How does a small protein hold on to a surface that mixes oily side chains with charged and polar ones? It has to cover the hydrophobic patches while finding partners for the polar groups that it takes away from water. The surface here belongs to an 8-oxo-dGTP diphosphatase from Bacteroidota, and the binder is an 83-residue minibinder. Every structure and outcome below is a computer model's prediction, with no bench measurement behind it.

Target: MKHYKVVAAVIEHEGAVLCTQKGEHNYPYLSYKYEFPGGKVEHGERDEDALIREIDEELALCIRVNRKIAVVNHQYPDFMITLTAFHCNSTSREVTLVEHLHAVWLPKEKLKTLAWAAADQPILQYL

Starting binder: EVKFGNERYDVINGEMKIFEKGNYLLSLVKVYDKKKKVYVYYLVLYDEKTKKSIEEIFALSSEKERKKVYKKYDEKKKELEKQ

A model of the two together, with the target as the first chain:
């Protein structure tokens, strides 16, 4: 079974957190779910550098990575994921959606109104 | 952008409604999936007391069907307003 190690950015700007929605996915349990954006760490790459690169590629957004806030291990039906979440800040809320279908900036208390991917759901408890 | 109470939230691509009453949060997200050429609606009712959500997703291209989703949101909102 495949095991992916990914980093995710909880990006805050002026009291709101960036929430990004996936498009249709081959695994139905991920289709149209919300996630904290991020991706895989490349060989020899530091976690923080991977986040900065991934967020720039996916959202054209410049971030500062502050600290690790959670590590989530999750078993999906078709793969395992280890998701390391970092608190980040951005200087802007302007994003370009390269791969995501939709995004919204919400205060922490409203995050639970979204349908989060299962691996991302535990991160909300640390916010 | 979406308004909720006295606050405005920035929405990129799509529309969103949020309603809150007591322990409940109700949301409806509408977005156009241009790869599939349909509007996708995501309706979520979250109960803070139980920490559980009811989630419903609709991928629709019919105006008639889209109106049914908004009607469903409004009905759930009315139910929460009574309680």
């Amino acid at each position: 079974m495949k095991h992916y190690k990914v980093v995710a950015a909880v990006i805050e700007h002026e009291g709101a957190v960036l929430c990004t929605q996936k498009g249709e996915h081959n695994y139905p349990y991920l289709s149209y779910k919300y996630e904290f954006p991020g991706g895989k760490v490349e060989h020899g790459e530091r976690d923080e550098d991977a986040l900065i690169r991934e967020i720039d590629e996916e959202l054209a957004l410049c971030i500062r990575v502050n600290r690790k806030i959670a590590v989530v291990n999750h078993q999906y039906p078709d793969f395992m994921i280890t998701l390391t979440a970092f608190h980040c800040n951005s200087t802007s809320r302007e994003v370009t959606l390269v791969e995501h279908l939709h995004a919204v900036w919400l205060p922490k208390e409203k995050l639970k109104t979204l349908a989060w991917a299962a691996a991302d759901q535990p991160i909300l408890q640390y916010l | 952008e979406v308004k909720f109470g006295n606050e405005r939230y920035d929405v990129i691509n799509g529309e969103m409604k949020i309603f809150e009453k007591g322990n409940y949060l109700l949301s409806l997200v509408k977005v156009y999936d241009k790869k599939k050429k349909v509007y996708v609606y995501y309706l979520v009712l979250y109960d803070e007391k139980t920490k559980k959500s009811i989630e419903e997703i609709f991928a629709l291209s019919s105006e008639k069907e889209r109106k049914k989703v908004y009607k469903k949101y409004d009905e759930k909102k009315k139910e929460l307003e009574k309680q």

The starting design is the first incumbent, the best design so far, and each variant is built on the incumbent and judged against it.

The first variant combines Y9L and V29D, and ranks lower. The binder's loop residue Tyr9 rests on target Leu106 and Pro107, whereas leucine reaches only Leu106. Asp29 gains hydrogen bonds to target Tyr34 and His102, but partly burying a charge may cost more than they return.

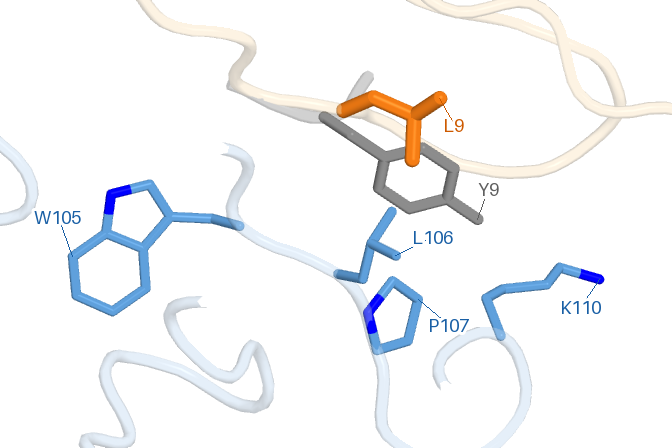
Y9L near target Leu106 and Pro107, with the old side chain gray, the new one orange and target residues blue. Dashes in these pictures mark polar contacts in a single prediction; a bond that most other predictions lack is treated as absent in the text.

With Y42R and V44Q, the modelled interface deteriorates sharply. In the binder's third strand, Tyr42 lies against target Tyr32, Lys33 and Ala115, and Val44 against Thr113 and Ala115. The variant cannot be placed reliably; long polar side chains may fit this patch poorly.

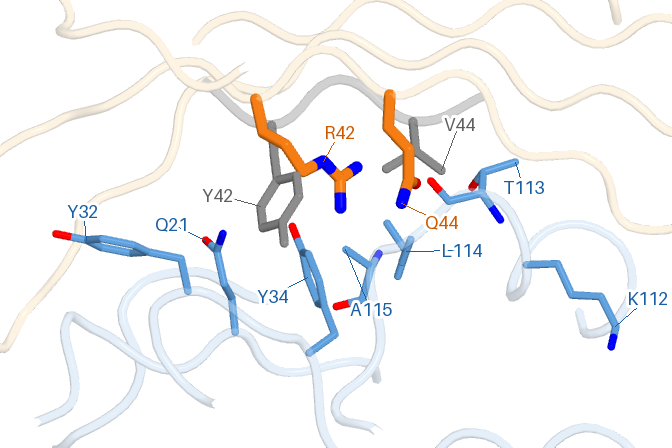
Y42R and V44Q, overlaid on the earlier pose, near target Tyr32, Thr113 and Ala115.

V11S with V29T comes out far ahead in the prediction. Binder position 11 trades packing on target Val104 for a hydrogen bond to His102, while Thr29, like valine, only grazes the target. Binder Glu7 and Ile18 also engage target Lys110. The serine's bond is a plausible contributor, though neither swap is tested alone. Both enter the incumbent.

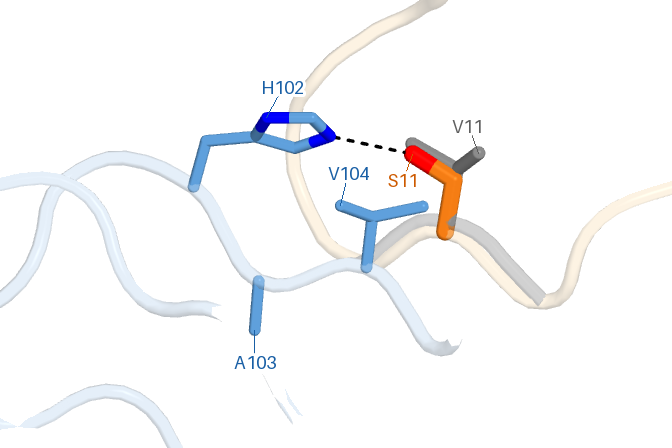
V11S beside target His102 and Val104.

Y42R paired with E48D ranks far lower. The incumbent's Tyr42 covers target Tyr32 and Ala115, and its loop residue Glu48 forms a salt bridge with target Lys112. No dependable pose emerges, and suspicion falls on the arginine, which would bring positive charge near target Lys33.

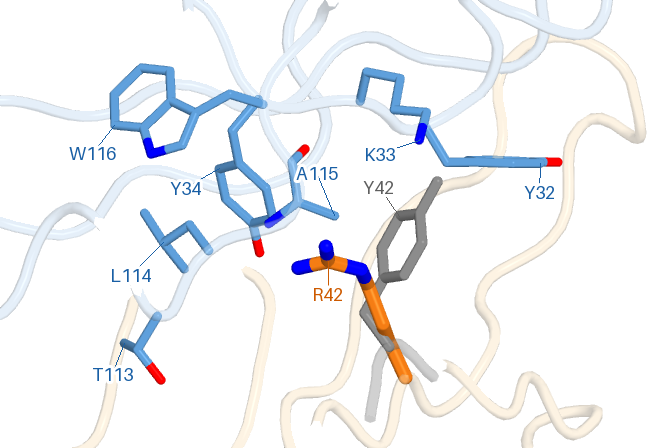
Y42R, overlaid on the earlier pose, near target Tyr32, Lys33 and Ala115.

N13G and S61V together fall well behind. Glycine gives up the hydrogen bond from binder Asn13 to the backbone of target Leu101, and binder Ile12 loses its packing on target Ala103. Position 61 has no lasting contact in either form, so blame is hard to assign.

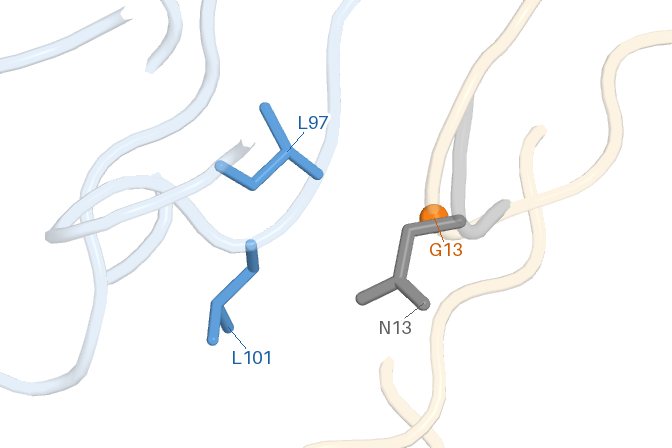
N13G beside target Leu97 and Leu101.

The modelled interface deteriorates greatly with L26M and V44A. Binder Val44 packs on target Thr113, which the shorter alanine merely brushes, and Met26 loses the leucine's faint touch on that threonine. Thinner cover here is a likely cost.

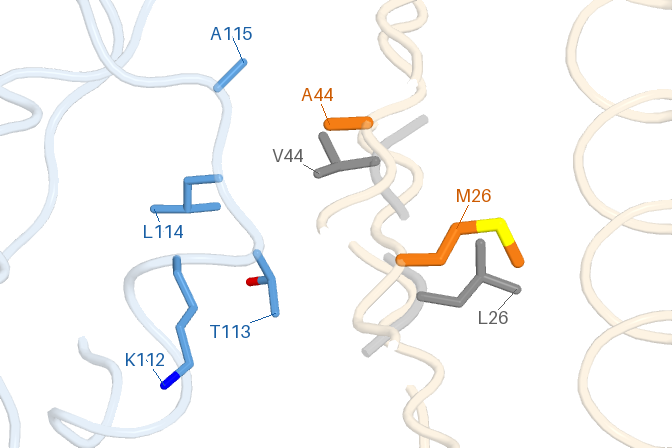
V44A and L26M near target Thr113 and Ala115.

E15Q plus E55M ranks lower. Binder position 15 skims target His102 either way, but in the fourth strand Met55 abandons the glutamate's salt bridge to target Lys33 and its packing on Ala115. Binder Glu56 takes over both, which suggests a strand rearranging to keep an acid by the lysine.

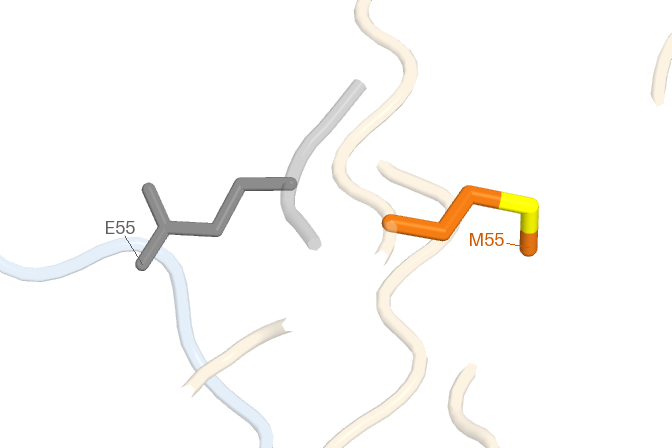
E55M, with the old binder overlaid on the new pose and no target residue near enough to draw.

E7M and G14L come out far behind. Met7 cannot keep the salt bridge to target Lys110. Leu14 packs on target His102, but the binder shifts, and its Asp10 loses both a salt bridge to target Arg93 and a backbone hydrogen bond to Trp105. Added bulk may be dislodging the loop.

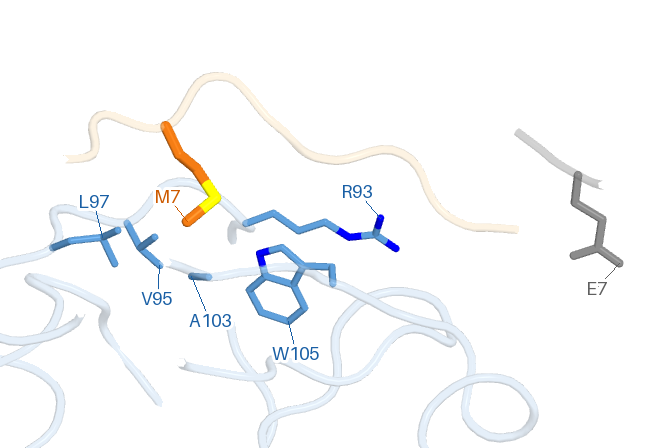
E7M, with the old binder overlaid on the new pose, and target Arg93 and Trp105.

A variant carrying I12L and M16E ranks much lower. Binder Ile12 nestles among target Val95, Leu97 and Ala103, and Met16, in the first strand, lies on target Leu106 and Leu114. The model finds no convincing arrangement, perhaps because glutamate puts a charge against the leucines or because position 12 changes shape.

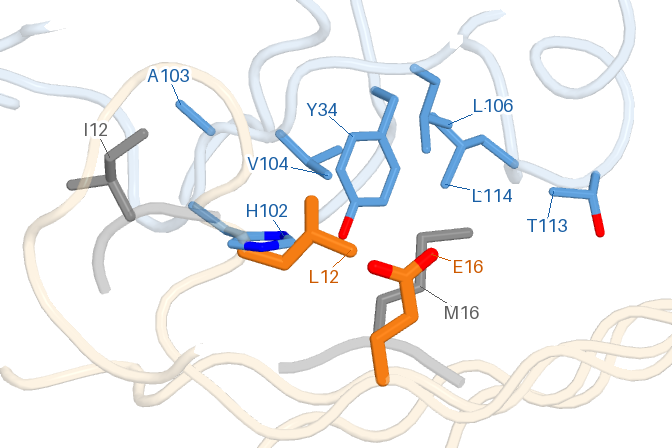
I12L and M16E, overlaid on the earlier pose, near target Ala103, Leu106 and Leu114.

S11F with I18Y makes the modelled interface much worse. Phe11 replaces the hydrogen bond to target His102 with packing on His102 and Val104, while Tyr18 keeps the isoleucine's partners, Lys110 and Thr113. Binder Met16 comes off both target leucines, so the rings may be propping the surfaces apart.

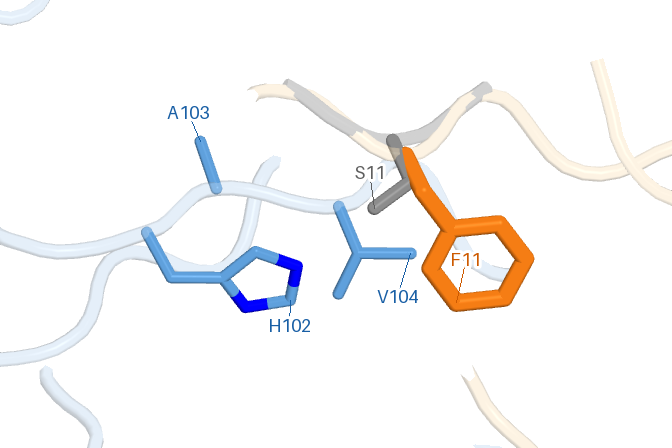
S11F beside target His102 and Val104.

I12E and I18V drop far down the ranking. Glu12 loses the hydrophobic packing and the backbone hydrogen bond to target Ala103, as might be expected of a charge facing oily residues. The smaller Val18 leaves target Lys110 and scarcely reaches Thr113.

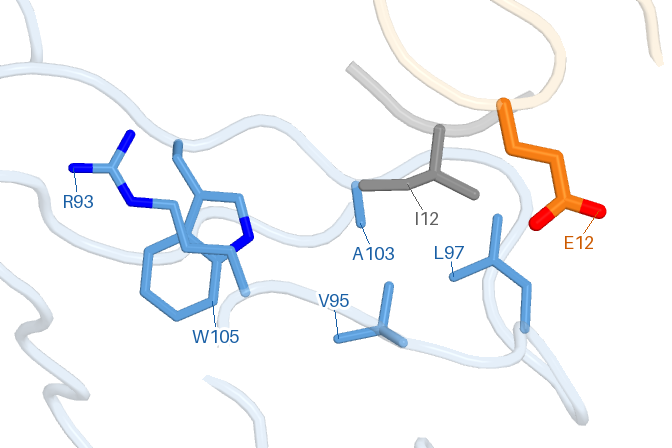
I12E near target Val95, Leu97 and Ala103.

M16Q with K36R comes out behind. Gln16 hydrogen-bonds to target Thr113 instead of packing on Leu106 and Leu114. Arg36 keeps the loop's salt bridge to target Glu24 and adds a hydrogen bond to Tyr32. The new bonds apparently do not repay the lost hydrophobic cover.

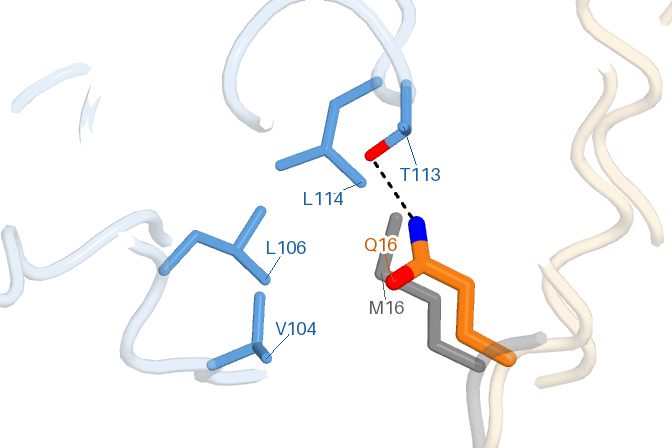
M16Q among target Leu106, Thr113 and Leu114.

Under S11I and G14Q, the modelled interface deteriorates badly. Binder Ser11 and Gly14 both sit by target His102, the first hydrogen-bonded and the second just touching. With no trustworthy pose for the variant, crowding at the histidine remains a guess.

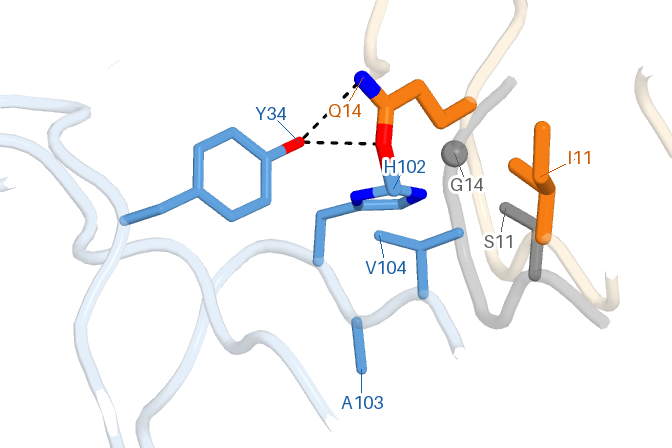
S11I and G14Q near target His102 and Val104.

I12F and G14F rank lower. Phe14 packs on target His102, but Phe12 holds none of the isoleucine's contacts, and binder Asp10 lets go of target Arg93 and the Trp105 backbone. As with Leu14, a large residue here accompanies a loosened loop.

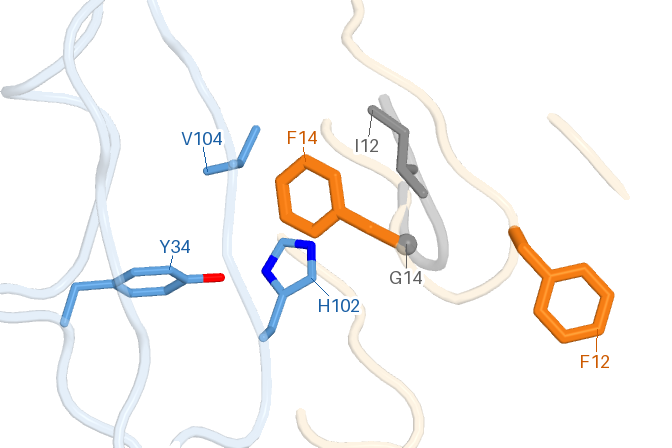
I12F and G14F, with the old binder overlaid on the new pose, near target His102 and Val104.

N13G, now alongside L43I, improves the modelled interface. Gly13 again forfeits the hydrogen bond to target Leu101, and position 43 makes no stable target contact before or after. Binder Val31 gains packing on target Gln21, while Glu7 loses its salt bridge. These contacts hardly explain the gain, but the earlier glycine variant differs only at 43 and 61, so those positions evidently matter. The incumbent takes both swaps.

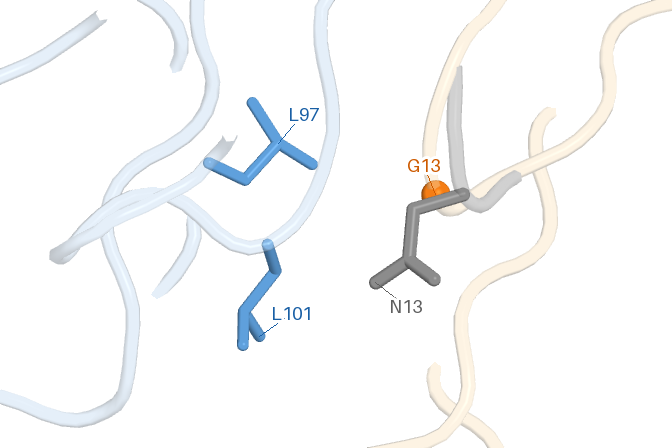
N13G near target Leu97 and Leu101.

Y42R and E48D, repeated on this incumbent, land far behind. Binder Tyr42 still packs on target Tyr32 and Ala115, and again the variant has no reliable pose. Glu48 now barely reaches target Lys112, which makes the arginine the likelier cause.

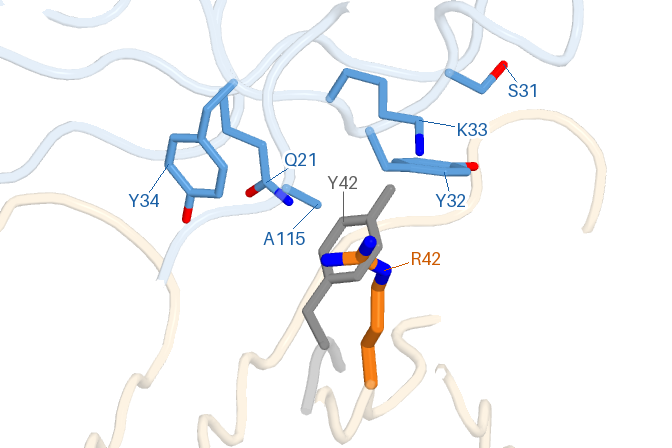
Y42R near target Tyr32, Lys33 and Ala115.

D10T with Y42S ranks about level, and is not carried forward. Thr10 gives up the salt bridge to target Arg93 but keeps the packing and the backbone bond to Trp105. Ser42 leaves the target, while binder Val44 picks up target Leu114 and Ile57 picks up Lys33. Arginine's trouble at 42 therefore seems to lie in its own charge or length more than in the missing ring.

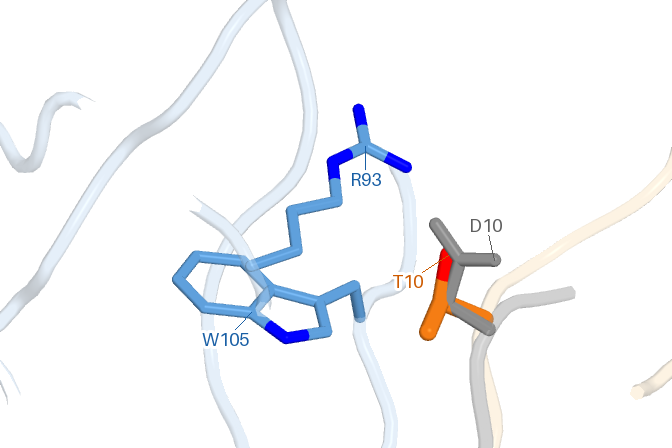
D10T beside target Arg93 and Trp105.

T29L and V31H, both in the binder's second strand, rank far lower. Leu29 packs on target Tyr34 and Leu114, which threonine only grazes. His31 hydrogen-bonds to target Gln21 but loses the valine's packing on Leu101 and His102. Binder Ile12, Ile18 and Ser27 all shed contacts, suggesting that the larger side chains disturb the fit.

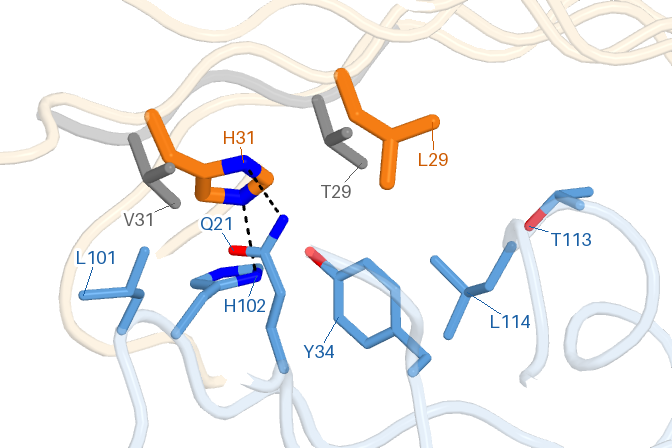
V31H and T29L near target Gln21, Tyr34, Leu101 and Leu114.

The best design overall carries V11S, N13G, V29T and L43I. It ranks far above the start, and its interface is predicted with confidence.

Final binder: EVKFGNERYDSIGGEMKIFEKGNYLLSLTKVYDKKKKVYVYYIVLYDEKTKKSIEEIFALSSEKERKKVYKKYDEKKKELEKQ

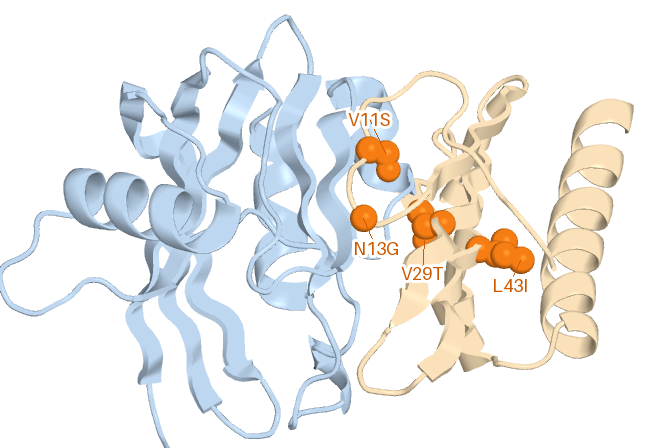
The final complex, with the target pale blue, the binder pale orange and the changed side chains as orange spheres.

For this target, the predictions favor a binder loop that pairs with the strand holding target Ala103 and Trp105, through backbone hydrogen bonds from binder positions 12 and 10. Within that loop they favor isoleucine at 12 against target Val95 and Leu97, a small hydrogen-bonding serine at 11 beside target His102, and glycine at 14.

On the binder's sheet, they favor hydrophobic side chains of moderate size: Met16 on target Leu106 and Leu114, Ile18 and Val44 on Thr113, and Val31 on Leu101, with a compact threonine at 29. Complementary charges complete the modelled interface, binder Glu20, Lys36 and Glu55 meeting target Lys110, Glu24 and Lys33 respectively. The charge at binder position 10 and the ring at 42 appear dispensable, at least when replaced together.

Because every variant changes two residues, the warnings are inferences: avoid arginine at binder position 42, acids at 12 and 16, shrinking 44, and extra bulk at 11, 14, 29 and 31. A new local contact often comes with a lower rank when established packing is lost elsewhere.